Biochemist: How does a binder grip a helical surface where greasy leucines sit among arginines, glutamines and acids? It has to cover the hydrocarbon while satisfying the polar groups around it.

Structural biologist: That is the problem at this site on a bacterial rubrerythrin diiron-binding domain-containing protein. All structures and binding outcomes here are computational estimates, and none has been measured.

Biochemist: The target sequence is: MRGYLNDCCKIELLASRIYQHFAAQGNFPERLRETFTQLARDEEDHARQFDLALELPEGALGDVKRVAWERIAAGLDRIRAKFQDLHHEPCTAEQALKTALQLEKDFIRIHLDNSLYIEDQRIRQLFAGLARADEEHLATLREAIIWWNRRQELHSVPRSAG

The starting minibinder, 83 residues long, is: MKLSKKTKKIEKVVKKWYKKLKGKEKKKGSKSLTAFENRLFFLASGFLFFAKEVKKNPKNKKLRRKLRKFEIDLERLYKKAKR

Computed backbone of the complex, before any changes:
Amino acid sequence: MRGYLNDCCKIELLASRIYQHFAAQGNFPERLRETFTQLARDEEDHARQFDLALELPEGALGDVKRVAWERIAAGLDRIRAKFQDLHHEPCTAEQALKTALQLEKDFIRIHLDNSLYIEDQRIRQLFAGLARADEEHLATLREAIIWWNRRQELHSVPRSAG
Amino acid sequence: MKLSKKTKKIEKVVKKWYKKLKGKEKKKGSKSLTAFENRLFFLASGFLFFAKEVKKNPKNKKLRRKLRKFEIDLERLYKKAKR
């Protein structure tokens, strides 16, 4: 149904806003700000894909199982809460990386679960593609976390060799 | 009003990509497609659907607007689309 896809679109837009917030943190290294900038752009693209799906006739969308919609609604509530929390606290690079990693793990689950419950082939393809994109984002974030941890070790006192 | 010359050119290319991606998905499953290929597959299917609907109802401005939305995103991918 249209409300279901609209909620999916909102999730992607809020994810983009969270990543934009992280990219705007001037105290973050450029490597991390560039990573979050690209993630934000990707989530805007994901939102556009859901917006395009809303152009399809309702009969082409098929029936949306209540369980699938309930999971999307819960996901939307969680990301809204996360977005609101960002306004109240300074954000460290480590916290931003952890938040982004958890968001992408949640997105993989949401998108894969929906690909199992959707009957329309086009909408299944949309969710399958988003799950693949989420996997790529997870890999990118894991590389960024490794880079960040290595950087912190070089600036830490004392070094592990002691 | 019929599909524009530009839109007809896009339709020919998109039909080739759609058939290729649909065949790959059928043989190896949706996980065999990259994120880019899945995105192209979705956009192609929507574009071809509305191209057919516009041909049936050429005066329907709503259908033309919907077709244009898919066309815009396909144009963004056009220079990168080789698969």
């Amino acid at each position: 149904m249209r409300g279901y896809l609209n909620d999916c679109c909102k999730i992607e837009l809020l994810a983009s806003r969270i990543y934009q917030h992280f990219a705007a943190q001037g105290n973050f290294p450029e490597r991390l700000r560039e990573t979050f900038t690209q993630l934000a752009r990707d989530e805007e693209d994901h939102a556009r894909q859901f917006d395009l799906a809303l152009e399809l006739p309702e009969g082409a969308l098929g029936d949306v199982k209540r369980v699938a919609w309930e999971r999307i609604a819960a996901g939307l509530d969680r990301i809204r809460a996360k977005f609101q929390d960002l306004h109240h606290e300074p954000c460290t690079a480590e916290q931003a990386l952890k938040t982004a990693l958890q968001l992408e793990k949640d997105f993989i689950r949401i998108h894969l679960d929906n690909s199992l419950y959707i009957e329309d082939q086009r909408i299944r393809q949309l969710f399958a593609g988003l799950a693949r994109a989420d996997e790529e984002h997870l890999a990118t974030l894991r590389e960024a976390i490794i880079w960040w941890n290595r950087r912190q070790e070089l600036h830490s006192v004392p070094r592990s060799a002691g | 009003m019929k599909l524009s010359k530009k839109t007809k050119k896009i339709e020919k290319v998109v039909k080739k990509w759609y058939k290729k991606l649909k065949g790959k998905e059928k043989k190896k499953g949706s996980k065999s497609l990259t994120a880019f290929e899945n995105r192209l597959f979705f956009l192609a299917s929507g574009f071809l659907f509305f191209a057919k609907e516009v041909k049936k109802n050429p005066k329907n401005k709503k259908l033309r607007r919907k077709l244009r939305k898919f066309e815009i995103d396909l144009e963004r991918l056009y220079k990168k689309a080789k698969r």

Mutations are always in the binder, and the residues they touch belong to the target. What does Phe42→Met + Arg76→Asn do?

Structural biologist: Phe42, on the binder's second helix, nestles among the target's Leu52, Ala53, Arg122 and Leu126. Arg76, on the third, lies near the like-charged Arg48. The pair is predicted to impair binding, and no reliable pose emerges. Flexible methionine may fill that hydrophobic patch less well than a ring, though either mutation could be responsible.

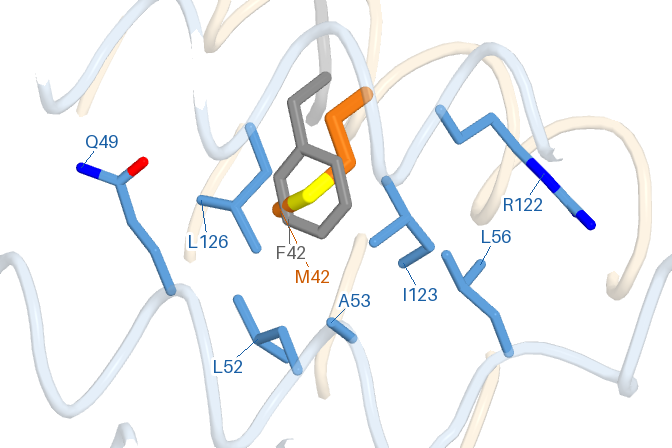
Phe42→Met near the target's Leu52, Ala53, Arg122 and Leu126, with the old side chain gray, the new one orange and target residues blue. Dashes in these pictures mark polar contacts in a single prediction; the description keeps to bonds found in a majority of the models.

Biochemist: And Phe70→Leu + Arg76→His?

Structural biologist: Phe70, on the third helix, rests against the target's Leu52, while Arg76 neighbors Arg48. This design ranks far lower than the start. Its placement is too uncertain to show contacts, but a smaller side chain at 70 might leave Leu52 poorly covered.

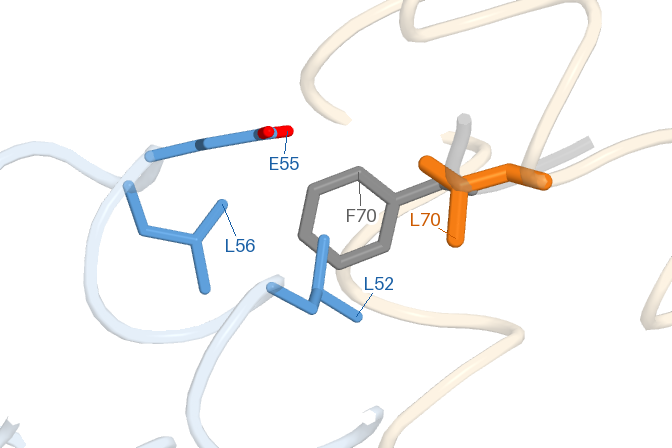
Phe70→Leu beside the target's Leu52, Glu55 and Leu56.

Biochemist: What about Phe42→Leu + Asp73→Phe?

Structural biologist: Phe42 occupies the hydrophobic patch, and Asp73, on the third helix, touches the target's Leu52. Binding is predicted to be much worse, with no dependable pose. A ring added at 73 apparently cannot replace one removed from 42, and may itself be too bulky.

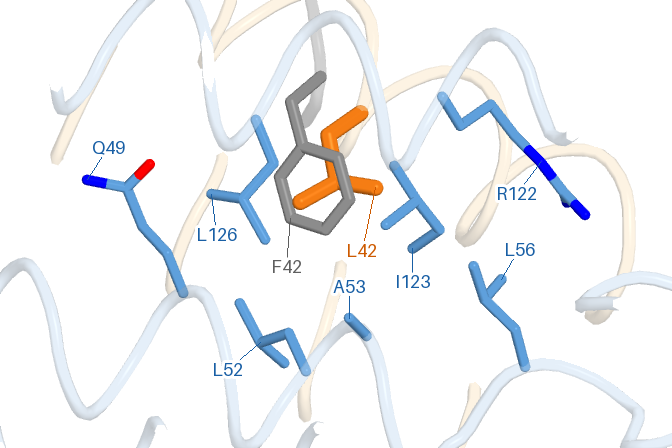
Phe42→Leu among the target's Leu52, Ala53, Arg122 and Leu126.

Biochemist: How does Ser45→Tyr + Phe49→Ala fare?

Structural biologist: On the binder's second helix, Ser45 meets the target's Arg122 and Phe49 meets Pro57. The combination is predicted to be strongly deleterious. The docking is again uncertain; tyrosine could crowd Arg122, or alanine could fall short of Pro57.

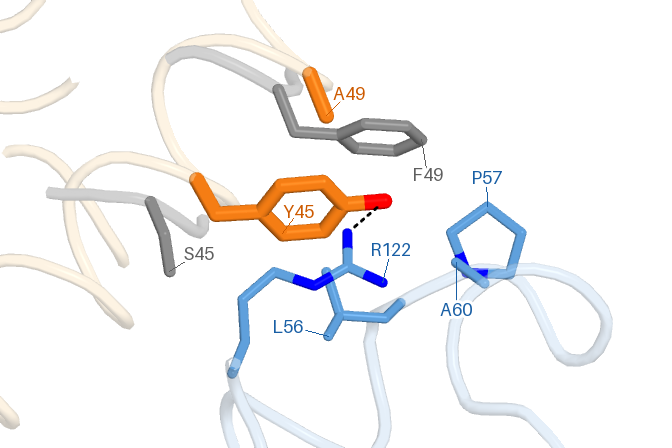
Ser45→Tyr + Phe49→Ala near the target's Leu56, Pro57 and Arg122.

Biochemist: What happens with Asn38→Pro + Phe50→Asn?

Structural biologist: Both are on the second helix, Asn38 against the target's Gly129 and Phe50 against Glu55 and Leu56. The design ranks lower. Proline keeps the Gly129 contact, but Asn50 only grazes the ring's former partners. Lost hydrophobic cover is a plausible cause, as is proline straining the helix.

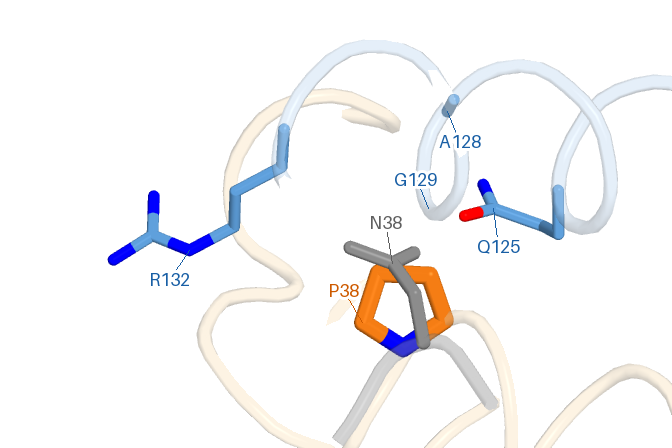
Asn38→Pro near the target's Gln125, Gly129 and Arg132.

Biochemist: And Phe42→Leu + Phe50→Tyr?

Structural biologist: These rings cover the target's Leu52 and Leu126 patch and its Glu55 and Leu56, respectively. The pair is predicted to impair binding severely and yields no trustworthy pose. Every replacement of Phe42 has lost the pose, suggesting the ring matters, although each comes with a second mutation.

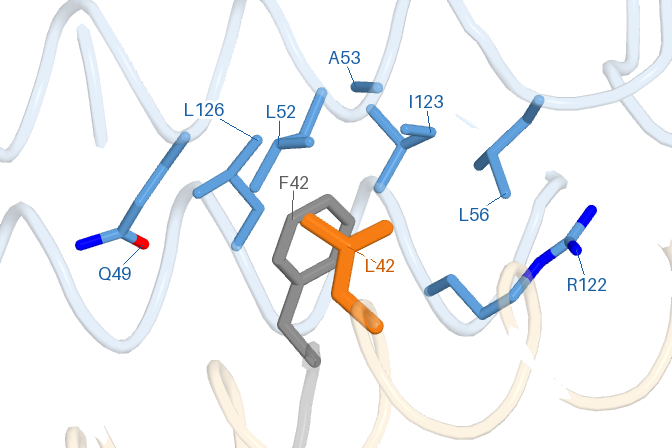
Phe42→Leu facing the target's Leu52, Ala53, Arg122 and Leu126.

Biochemist: What of Ser30→Val + Asp73→Leu?

Structural biologist: Ser30, in a binder loop, brushes the target's Gln125 and Ala128, and Asp73 touches Leu52. This design is predicted to bind worse, so the start remains the current lead. Val30 merely skims Ala128, and Leu73 still meets Leu52. The added hydrocarbon finds no new partner, and removing a carboxylate near the target's Arg48 may be costly.

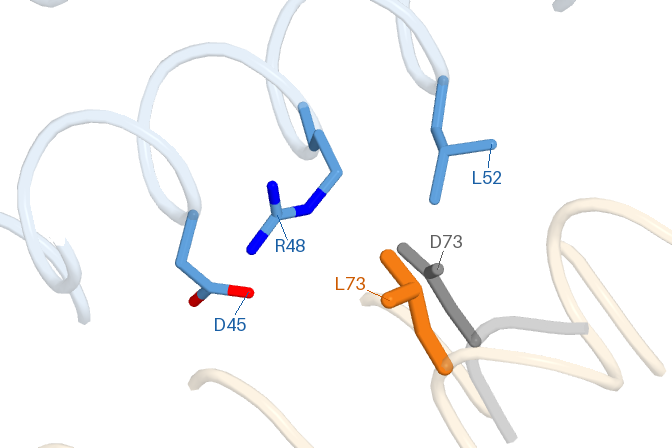
Asp73→Leu near the target's Asp45, Arg48 and Leu52.

Biochemist: How about Asn38→Ser + Asp73→Glu?

Structural biologist: Asn38 lies against the target's Gly129, and Asp73 against Leu52. The pair is predicted to improve binding and becomes the current lead. Ser38 hydrogen-bonds to Gln125. Glu73 keeps Leu52 and adds a salt bridge to Arg48 and a hydrogen bond to Gln49, despite approaching the target's Asp45. Its extra methylene probably supplies the reach, but either mutation could contribute to the gain.

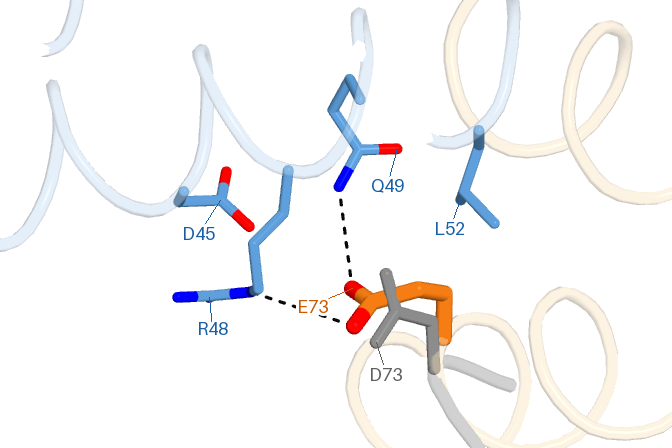
Asp73→Glu with the target's Asp45, Arg48, Gln49 and Leu52.

Biochemist: On that background, what does Phe49→Leu + Phe70→Tyr do?

Structural biologist: The binder's Phe49 touches the target's Pro57, and Phe70 touches Leu52. This design ranks higher, and both mutations are carried forward. Leu49 retains Pro57, so a ring seems unnecessary there. Tyr70 preserves its packing and hydrogen-bonds to the Leu52 backbone, a likely benefit of adding a hydroxyl while keeping the ring.

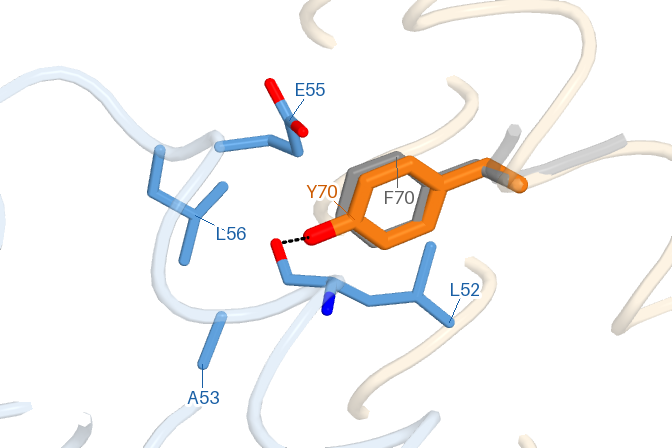
Phe70→Tyr beside the target's Leu52, Ala53, Glu55 and Leu56.

Biochemist: And Leu49→Lys + Glu73→Gln?

Structural biologist: Leu49 sits against the target's Pro57, while Glu73 engages Arg48, Gln49 and Leu52. Predicted binding is far worse than for the current lead. Lys49 still reaches Pro57 but brings positive charge near Arg122. Gln73 keeps only Leu52. Repulsion and the missing salt bridge may both count.

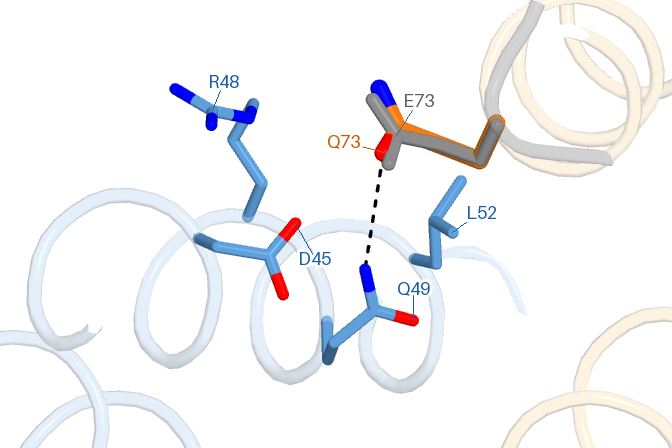
Glu73→Gln near the target's Asp45, Arg48, Gln49 and Leu52.

Biochemist: What about Glu25→Leu + Gly46→Leu?

Structural biologist: Glu25, on the first helix, lies along the target's Gln121 and Gln125, hydrogen-bonding to the former and pairing with Arg124. Gly46, on the second, hardly reaches Leu56. The mutations are predicted to be highly deleterious. Leu25 keeps the packing but loses both polar bonds. Leu46 meets Leu56 and Arg122, yet the binder's Leu49 leaves Pro57 and Glu73 loses its bond to Gln49, so the bulk may wedge the surfaces apart.

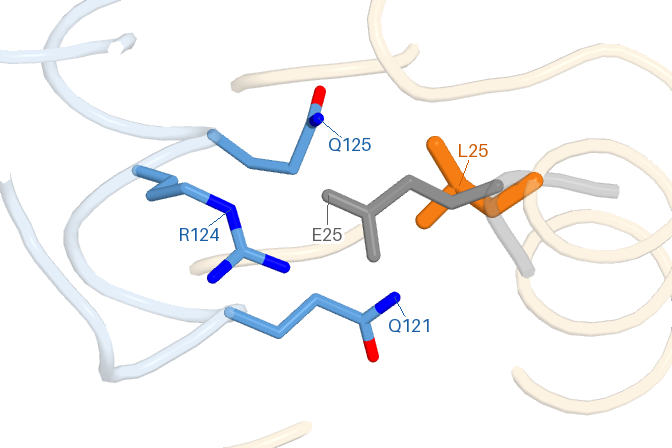
Glu25→Leu near the target's Gln121, Arg124 and Gln125.

Biochemist: How does Phe41→His + Glu73→Asp compare?

Structural biologist: Phe41, on the second helix, spans the target's Gln121, Arg122 and Gln125, and Glu73 engages Arg48, Gln49 and Leu52. The design ranks much lower. The binder shifts, leaving His41 just grazing Arg132. Asp73 still pairs with Arg48 but loses Gln49 and Leu52, so that salt bridge alone seems insufficient. The smaller, more polar histidine may also anchor poorly.

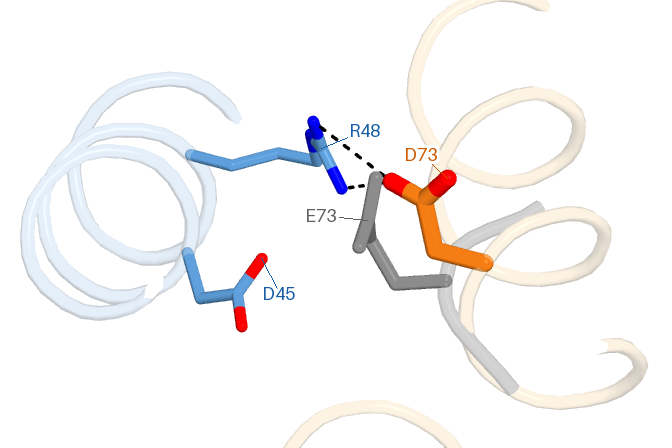
Glu73→Asp near the target's Asp45 and Arg48, with the old binder laid onto the new pose.

Biochemist: And Glu11→Tyr + Tyr18→Phe?

Structural biologist: Both are on the first helix, without lasting target contact. The pair is predicted to be roughly neutral, and the current lead stands. Neither replacement engages the target steadily, which probably explains the result, although two polar contacts elsewhere disappear.

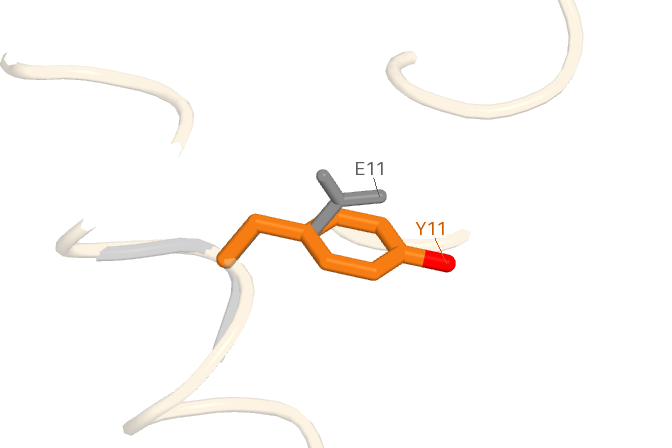
Glu11→Tyr, with no target residue close enough to be drawn.

Biochemist: What does Glu25→Met + Ser30→Glu do?

Structural biologist: Glu25 bonds to the target's Gln121 and Arg124, and Ser30 now has a backbone hydrogen bond with Gln125. This pair is predicted to be beneficial and joins the current lead. Met25 lies along Gln121 and Gln125, while Glu30 keeps the backbone bond and takes over the bonds to Gln121 and Arg124. The acid effectively moves to the loop. A nonpolar residue at 25 may therefore work when a neighbor supplies those bonds, which the Leu25 design lacks.

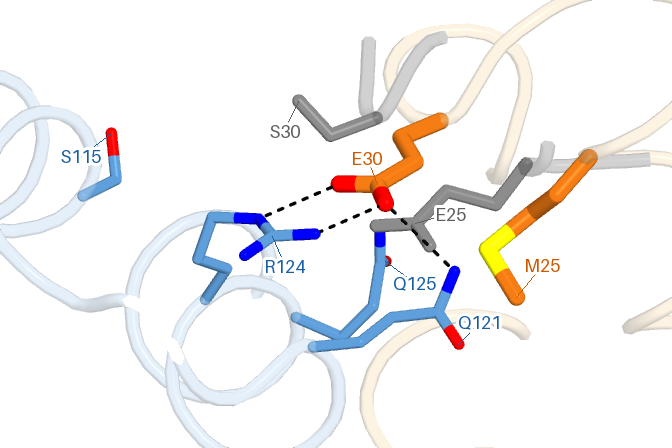
Ser30→Glu + Glu25→Met with the target's Gln121, Arg124 and Gln125.

Biochemist: And Leu43→Phe + Phe50→Met?

Structural biologist: On the second helix, Leu43 only skirts the target's Gln49 and Leu52, while Phe50 covers Glu55 and Leu56. The design is predicted to bind worse. Phe43 makes fuller contact with both neighbors, but Met50 only brushes Glu55 and Pro57, and the binder's Arg39 loses its salt bridge to the target's Asp45. Those losses probably outweigh the new packing.

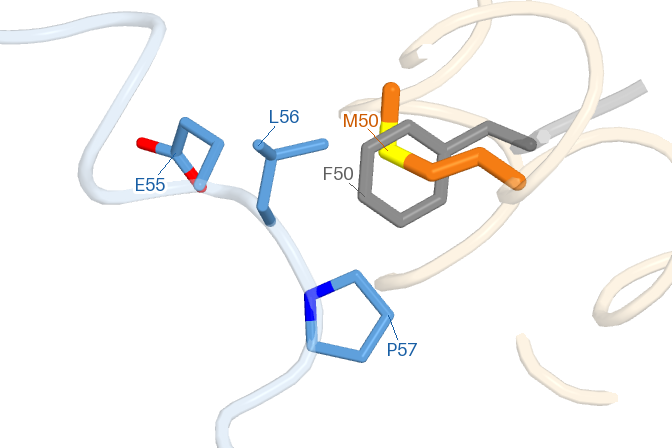
Phe50→Met near the target's Glu55, Leu56 and Pro57.

Biochemist: Which design comes out best overall?

Structural biologist: The one carrying Glu25→Met + Ser30→Glu + Asn38→Ser + Phe49→Leu + Phe70→Tyr + Asp73→Glu. It is predicted to bind far better than the start, with a confidently modelled interface.

Its sequence is: MKLSKKTKKIEKVVKKWYKKLKGKMKKKGEKSLTAFESRLFFLASGFLLFAKEVKKNPKNKKLRRKLRKYEIELERLYKKAKR

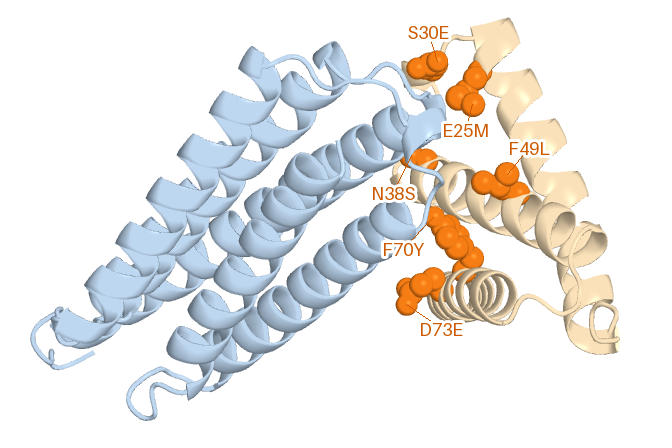
The whole final complex, with the target pale blue, the binder pale orange and side chains that differ from the start as orange spheres.

Biochemist: So what does this target want from a binder?

Structural biologist: The predictions favor a hydrophobic center with well-placed polar partners around it, though paired mutations leave individual credit uncertain. In the center, they favor phenylalanine at binder positions 41, 42 and 50, covering the target's Gln121 to Leu126 stretch and its Leu52 and Leu56. Leucine at 49 suits Pro57, and tyrosine at 70 both covers Leu52 and bonds to its backbone.

At the rim, they favor glutamate at 73 for the target's Arg48 and Gln49, glutamate at 30 for Gln121 and Arg124 with methionine at 25 alongside, serine at 38 for Gln125, and a retained arginine at 39 for Asp45. They disfavor replacing the three central phenylalanines, adding bulk at binder positions 45 or 46, placing positive charge at 49 near the target's Arg122, and shortening or neutralizing the glutamate at 73.